# Dressing a Greasy Helical Face: Substitutions Against an SCP2 Domain

The target is an SCP2 domain-containing protein from Actinomycetota, part of a family well known for binding lipids. The site poses a problem of grease with a charged edge. Most of its surface is methionine, leucine, isoleucine, phenylalanine and alanine, offering shape and hydrophobic contact but few polar handles, while acidic residues sit among the surrounding loops. A binder must cover the grease snugly without crowding it or setting negative charge against negative charge.

Everything here, structures and outcomes alike, is computed from predicted models of the interface; nothing has been measured.

Target sequence: MTHRFLSDEWIDAVLSLQEEYRDLVTPTEHSITMNQLIEDTPFGDEPVRMHLDSRSGLTRFGKGHLPEADVTITTDYETAMALFVEGDPQAAMQAFMSGRIAVEGDIAKMMAMQIANAEPTEIQQEVARRLREMTEL

The binder is an 80-residue minibinder. This is the first baseline.

Starting binder sequence: SLRELLEEAKRALRELPEAPEGEQEEVAARIMALLEGIKEVLARLPEEPVSEEEREEAAELFYFFFSGSGNIEEYLEERQ

Structure prediction before any mutation:
């Protein structure tokens, strides 16, 4: 069963998937909080707000924004799709060049997290594969 | 040149995790400056100073920076 990216159904599926693997994932040494704001979604008037929080030792994705976060990323639905579902570097570059990606906050923390995630474990690869399988293209 | 900016950005990305704690902000700032320099070169091109390979490498670098994935686009769908 597939769901549209960032629909309520998709988000619920992601949160359920994350709980399914909670005891299987390797704890992270990187403590970071990130808010994501995704504009221009096909679901209505309001942007989608999500967050990532790894302060517990496990990286956890969640609905809504944290009151304060180390980093806030703002982009649009099309760009988020290219970055996180399609894996389209050309589209990502075009979005950055046209000002459709904004990053505010502690960029060094963000970069450290990105580098730490560059070599995923087998469990992380499995989770990512299942996430892509549930995402309507 | 774009090639020089690309190589310098890649070196700085490899340096960041090994940099002493007090230097990581400076390395991150250097990476951002290099990304902005790459953006400026690409935005102001006459059409051929950049090879297809250089353009693809720049795209992969931006993709990695913003997604946390290189050949690993799954990395940003978070897991526990």
């Amino acid at each position: 069963m597939t769901h549209r990216f960032l629909s309520d159904e998709w988000i619920d599926a992601v949160l359920s998937l994350q709980e399914e693997y909670r005891d299987l994932v390797t704890p992270t040494e990187h403590s970071i909080t990130m808010n994501q704001l995704i504009e221009d979604t096909p679901f209505g008037d309001e942007p989608v707000r999500m967050h990532l929080d790894s302060r517990s030792g496990l990286t956890r994705f969640g609905k809504g924004h944290l009151p304060e976060a180390d980093v806030t990323i703002t982009t649009d639905y099309e760009t988020a799709m290219a970055l996180f579902v399609e894996g389209d570097p050309q589209a990502a570059m075009q979005a950055f060049m046209s000002g459709r990606i904004a990053v505010e906050g502690d960029i060094a923390k963000m970069m450290a997290m990105q580098i730490a995630n560059a070599e995923p474990t087998e469990i992380q690869q499995e989770v990512a594969r299942r996430l892509r399988e549930m995402t309507e293209l | 040149s774009l090639r020089e900016l690309l190589e310098e950005a890649k070196r700085a990305l490899r340096e960041l995790p090994e940099a002493p704690e007090g230097e990581q902000e400076e390395v991150a700032a250097r990476i951002m400056a290099l990304l902005e320099g790459i953006k400026e070169v690409l935005a102001r091109l006459p059409e051929e100073p950049v090879s297809e390979e250089e353009r693809e490498e720049a795209a992969e670098l931006f993709y990695f920076f913003f997604s946390g994935s290189g050949n690993i686009e799954e990395y940003l769908e978070e897991r526990q």

In its modelled complex, binder helix 3 lies at the center. Binder F66 reaches the target's L83, F96, I101 and V103, while binder A59 and Y63 cover the stretch around the target's P89. Binder helices 1 and 2 rest largely on the target's M111 and its neighbors, and helix 4 meets A118 and E119. Each step below is compared with the current baseline.

## Step 1: G68H

Problem: Binder G68 sits in the loop after helix 3. What happens when this residue, which has no side chain, becomes histidine?

Solution: Predicted binding is weaker, so the baseline stays. G68 makes a backbone hydrogen bond to the target's Q114; H68 loses it and rests against the target's F84 instead. Binder F65 also loses its contact with the target's M110, though binder E73 gains one with E119. A likely reason is that the bulky ring does not fit where glycine does.

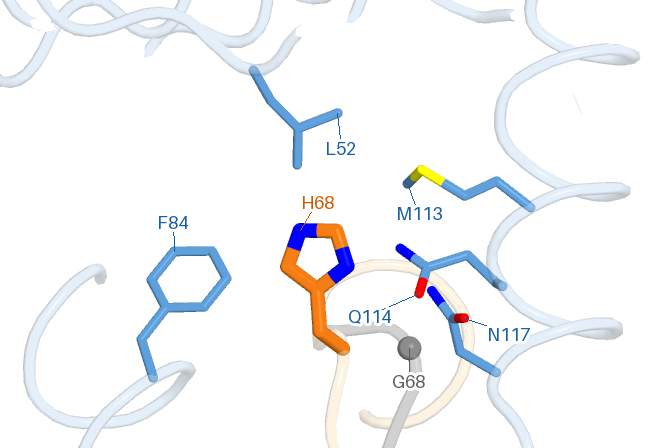
Close-up of G68H, with the old side chain in gray, the new one in orange, and target residues L52, F84, M113, Q114 and N117 in blue. Each close-up shows one of several predicted models, with close polar atoms joined by dashes; the description keeps to bonds found in a majority of the models.

## Step 2: F62M

Problem: Binder F62, in helix 3, faces a methionine and a phenylalanine of the target. Does an aromatic ring or a flexible methionine serve better?

Solution: The substitution outperforms the baseline in silico, and M62 is carried forward. Both side chains touch the same target residues, M93 and F96, so the contacts do not explain the gain. Methionine's flexibility may help it settle against them, but that is only an inference.

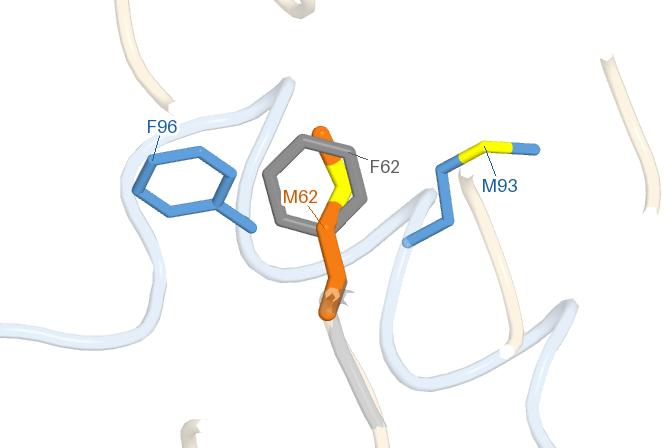
Close-up of F62M, showing target residues M93 and F96.

## Step 3: N71K

Problem: Binder N71 lies in helix 4. Can a positive charge here help against a target with acidic residues nearby?

Solution: Predicted binding is essentially unchanged, and the baseline keeps N71. Neither the asparagine nor the lysine makes a steady contact with the target, which fits the flat result.

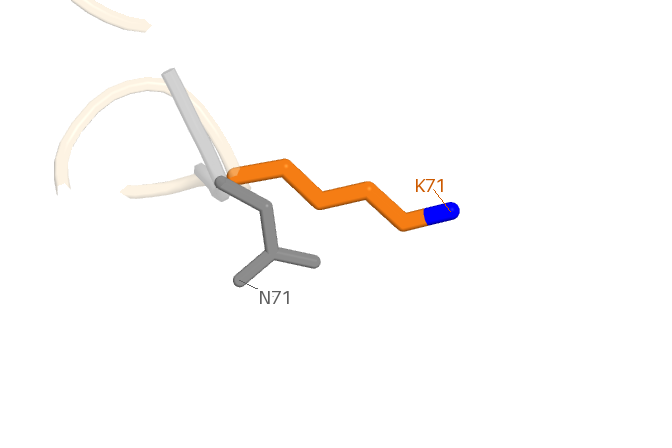
Close-up of N71K, with no target residue close enough to be drawn.

## Step 4: L35I and G68S

Problem: Two substitutions arrive together: L35I in binder helix 2, and G68S in the loop after helix 3. Are these modest changes tolerated?

Solution: The pair underperforms badly in silico, and neither change is kept. In the baseline, binder L35 touches the target's F96, and G68 lies only lightly against the target's Q114 and N117. The model of the new complex is too uncertain to read contacts from, so the cause stays open and the blame cannot be divided.

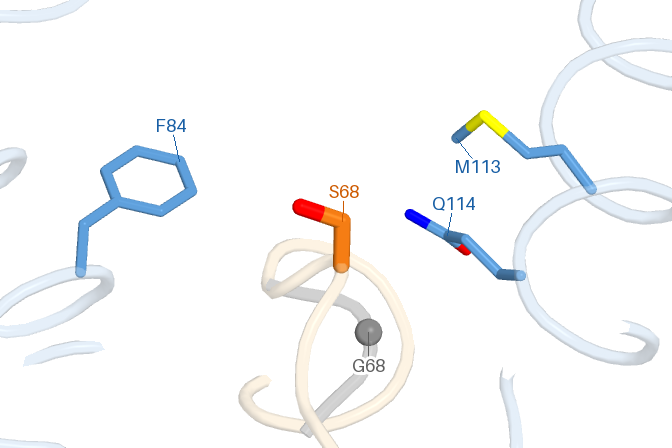
Close-up of G68S, showing target residues F84, M113 and Q114.

## Step 5: A59I

Problem: Binder A59, in helix 3, sits against the target's P89, Q90 and M93. Would a larger greasy side chain cover them better?

Solution: No; predicted binding is much weaker, and A59 remains. I59 touches the same three target residues, but its neighbors suffer: binder A28 loses the target's I107, L35 loses F96, and E60 loses P89. The added bulk probably disturbs the fit around it.

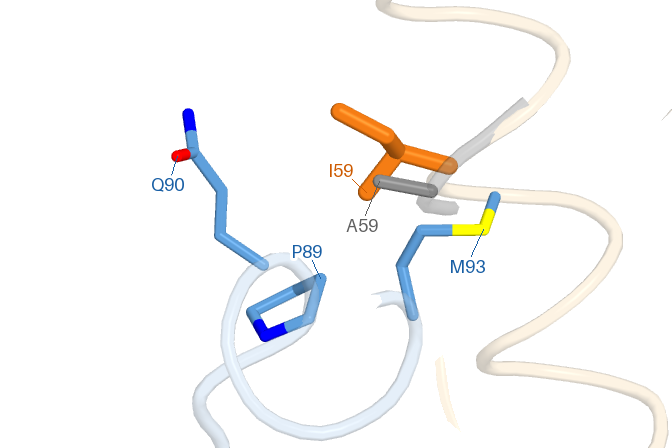
Close-up of A59I, showing target residues P89, Q90 and M93.

## Step 6: F65V

Problem: Binder F65, in helix 3, touches the target's I107, M110 and M111 with its ring, while its backbone hydrogen-bonds to the target's Q114. What if the ring gives way to a small valine?

Solution: Predicted binding is stronger, and V65 enters the baseline. The side-chain contacts disappear, yet the backbone hydrogen bond to Q114 survives. Lost contacts cannot themselves explain a gain; one inference is that a large aromatic ring is simply not needed here.

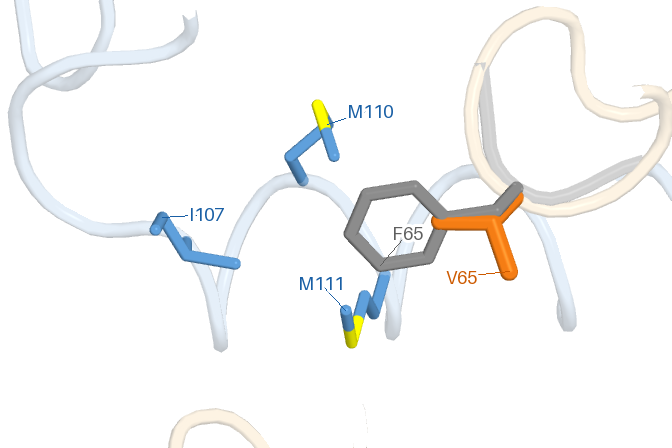
Close-up of F65V, showing target residues I107, M110 and M111.

## Step 7: L35M

Problem: Binder L35, in helix 2, rests on the target's F96. Can methionine take its place?

Solution: It can, with no real change in predicted binding, though the baseline keeps leucine. M35 holds the same contact with F96. The two side chains are both greasy and similar in size, which plausibly makes them interchangeable.

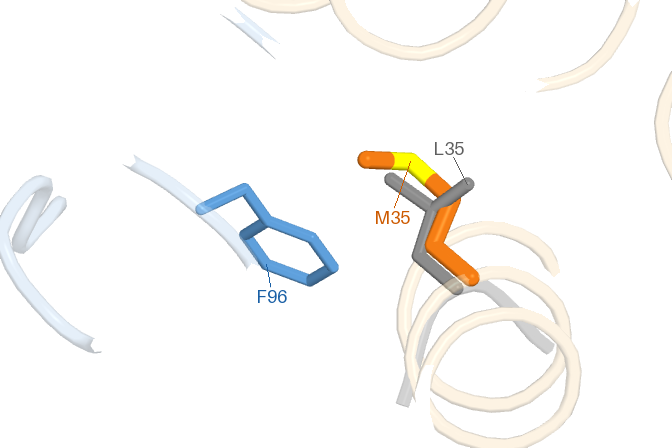
Close-up of L35M, showing target residue F96.

## Step 8: F66L

Problem: Binder F66, in helix 3, reaches four greasy residues of the target. Is leucine enough to replace it?

Solution: Leucine underperforms in silico, and F66 stays. The phenylalanine touches the target's L83, F96, I101 and V103; L66 keeps only F96 and I101. The smaller side chain probably covers less of this greasy patch.

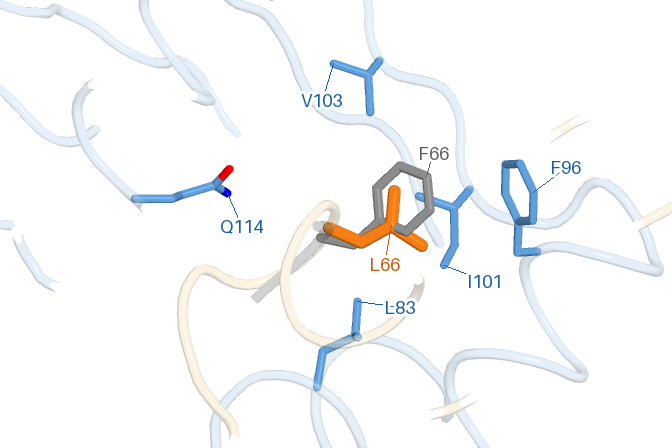
Close-up of F66L, showing target residues L83, F96, I101, V103 and Q114.

## Step 9: V65I

Problem: Position 65 of the binder now holds valine. Does a slightly larger aliphatic side chain, isoleucine, add anything?

Solution: Predicted binding holds level, and V65 is retained. Either residue keeps the backbone hydrogen bond to the target's Q114, and neither side chain makes a steady contact of its own. That shared pattern fits the even result.

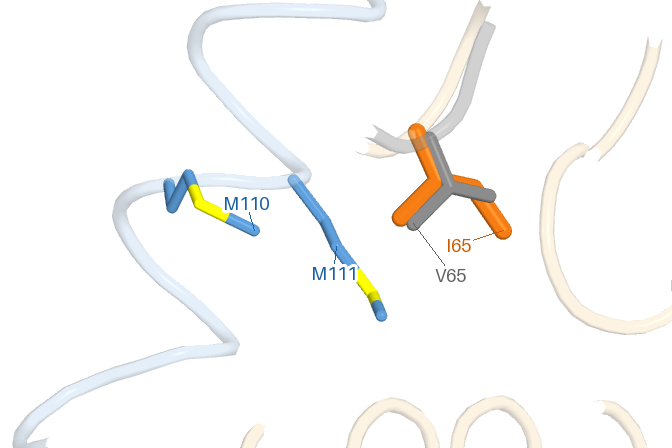
Close-up of V65I, showing target residues M110 and M111.

## Step 10: E36P

Problem: Binder E36, in helix 2, only grazes the target's F96. With so little contact at stake, is proline acceptable?

Solution: Far from it: predicted binding is much weaker, and E36 stays. P36 has no steady contact, and the changes spread. Binder A28 trades the target's I107 for M111, F64 loses A118, and F66 loses L83, while M62 gains A92. Proline lacks the backbone N-H that helices use, so a disturbed helix 2 is the likely cause.

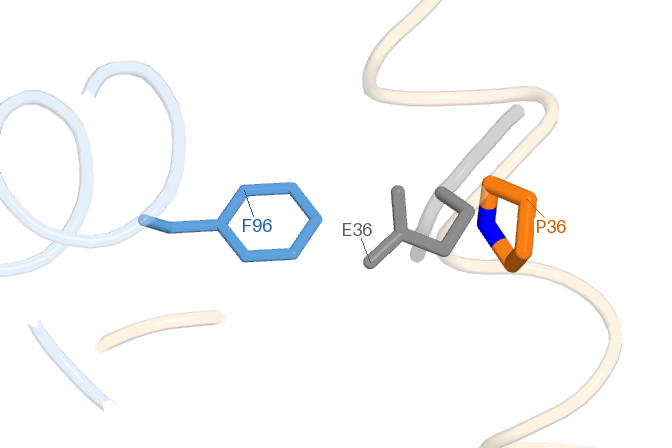
Close-up of E36P, showing target residue F96.

## Step 11: F66I

Problem: If leucine is not an equal substitute for binder F66, might the branched isoleucine be?

Solution: Predicted binding drops heavily, and the baseline is unchanged. I66 keeps the target's F96 and I101 but loses L83 and V103, and binder S67 loses L83 too. A new backbone hydrogen bond from I66 to the target's Q114 does not make up the difference. As with leucine, the likely shortfall is the missing bulk of the ring.

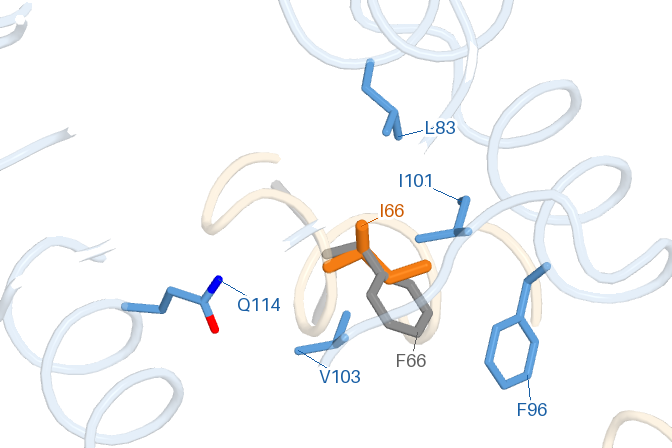
Close-up of F66I, showing target residues L83, F96, I101, V103 and Q114.

## Step 12: A58L

Problem: Binder A58, in helix 3, makes only slight contact with the target's M93. Does leucine turn this into a useful greasy contact?

Solution: The contact forms, but predicted binding is much weaker, so A58 remains. L58 does press against M93. The extra size probably costs more in fit than the contact returns.

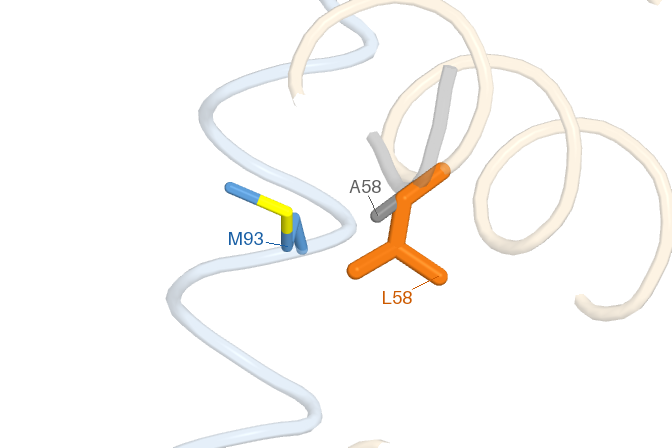
Close-up of A58L, showing target residue M93.

## Step 13: I31V

Problem: Binder I31, in helix 2, meets the target's M111. What does trimming it to valine do?

Solution: Very little: predicted binding is about the same, and isoleucine stays in the baseline. V31 still touches M111. Both side chains are branched and greasy, so the small loss of size seems to be tolerated.

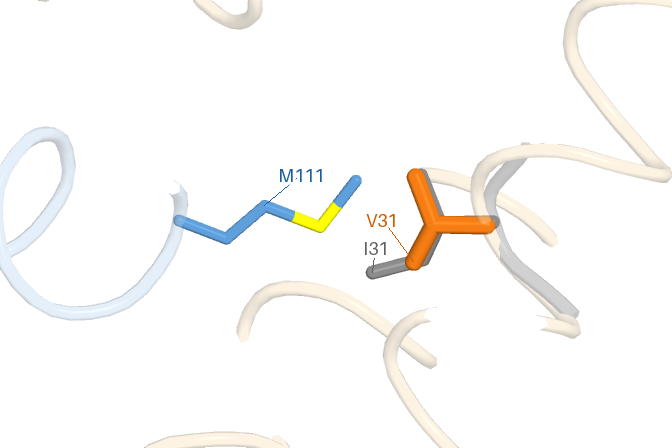
Close-up of I31V, showing target residue M111.

## Step 14: L16F and F66L

Problem: Here L16F, in binder helix 1, is paired with F66L in helix 3. Can a ring added at one position offset a ring removed at the other?

Solution: Not in this model; predicted binding is weaker, and both original residues stay. F16 keeps the target's M111 and I115 and adds A108 and A112, while binder V65 gains M111. But L66 again loses the target's L83 and V103, and binder S67 loses L83. F66L also falls short alone, which suggests it contributes here; the effect of L16F is not isolated.

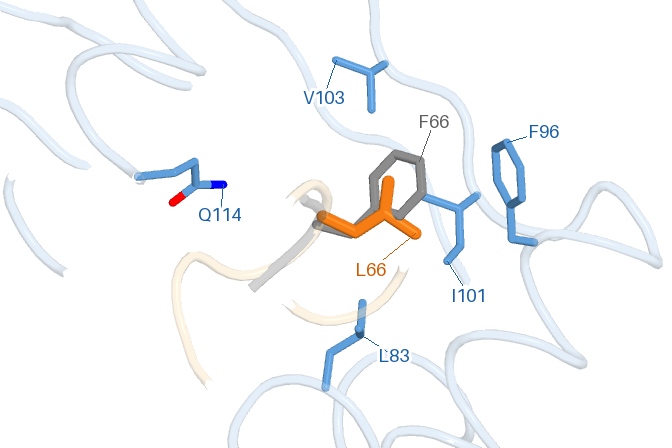
Close-up of F66L, showing target residues L83, F96, I101, V103 and Q114.

## Step 15: L16P and F66V

Problem: The same two binder positions change again, to L16P and F66V. How does the interface take a proline in helix 1 and a still smaller residue in helix 3?

Solution: The pair underperforms severely in silico, and the baseline stands. L16 touches the target's M111 and I115, and F66 its four greasy partners, but the new model is too unsure to show what replaces them. Losing the ring at 66 fits the earlier pattern, yet the two effects cannot be separated.

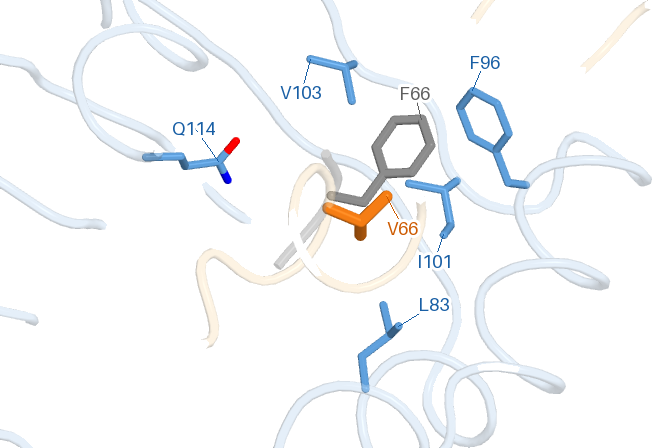
Close-up of F66V, showing target residues L83, F96, I101, V103 and Q114.

## Step 16: A59I, revisited

Problem: A59I returns, now in a baseline that carries V65 rather than F65. Does the smaller neighbor make room for it?

Solution: Predicted binding is still weaker, though the drop is less severe than before, and alanine stays. I59 again keeps the target's P89, Q90 and M93, while binder E60 loses P89 and Y63 loses A92. Excess bulk remains the likeliest reason.

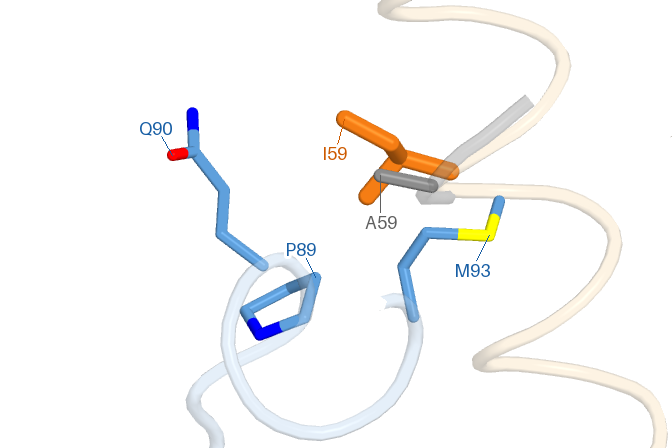
Close-up of A59I, showing target residues P89, Q90 and M93.

## Step 17: N71K and E73A

Problem: N71K returns alongside E73A, both in binder helix 4. E73 lies near the target's E119, a like charge. What does the pair do?

Solution: Predicted binding is stronger, and both substitutions join the baseline. K71 still makes no steady contact, while A73 settles on the target's A118. Binder L76 gains I115 and E77 gains E119, though F64 loses A118. Relief of charge repulsion at 73 is a plausible reason, but E73A is never tested alone, so the credit stays with the pair.

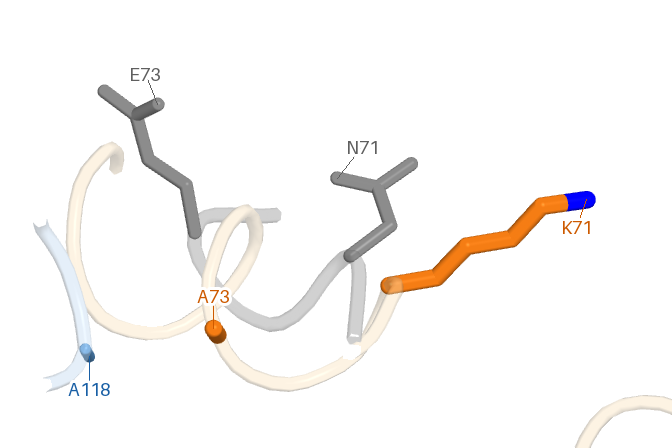
Close-up of E73A and N71K, with the old binder laid onto the new pose, showing target residue A118.

## The best design

The last baseline is the best design overall, carrying F62M, F65V, N71K and E73A. Its predicted binding is far stronger than that of the starting binder, and its modelled interface is confident.

Final binder sequence: SLRELLEEAKRALRELPEAPEGEQEEVAARIMALLEGIKEVLARLPEEPVSEEEREEAAELMYFVFSGSGKIAEYLEERQ

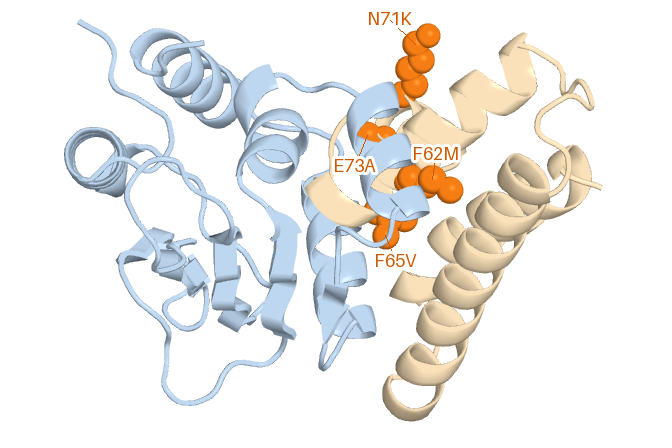
The whole final complex, with the target in pale blue, the binder in pale orange, and the side chains that differ from the start as orange spheres.

## What this target wants from a binder

The predictions favor a binder whose helix 3 carries the center of the interface. Position 66 wants phenylalanine: leucine and isoleucine each lose contact with the target's L83 and V103 and fare worse, and valine fails in a pair. Position 62 prefers methionine to phenylalanine against the target's M93 and F96. Position 65 does better with valine than with phenylalanine, and isoleucine does equally well.

Small residues matter just as much. Positions 58 and 59 favor alanine, since larger greasy side chains weaken predicted binding even while touching the target. Glycine looks best at 68: histidine is worse, and serine fails, though only alongside L35I.

Helix 2 needs greasy side chains but is less particular about which. Leucine or methionine suits position 35 against the target's F96, and isoleucine or valine suits 31 against M111. Proline at 36 is to be avoided. In helix 1, leucine at 16 serves well against M111 and I115, but its alternatives are tested only in pairs.

Near the target's E119, the predictions lean toward removing negative charge at position 73, with the caution that this change comes together with N71K, which has no clear effect by itself in an earlier baseline. Overall, the site rewards a close greasy fit more than a greater number of contacts.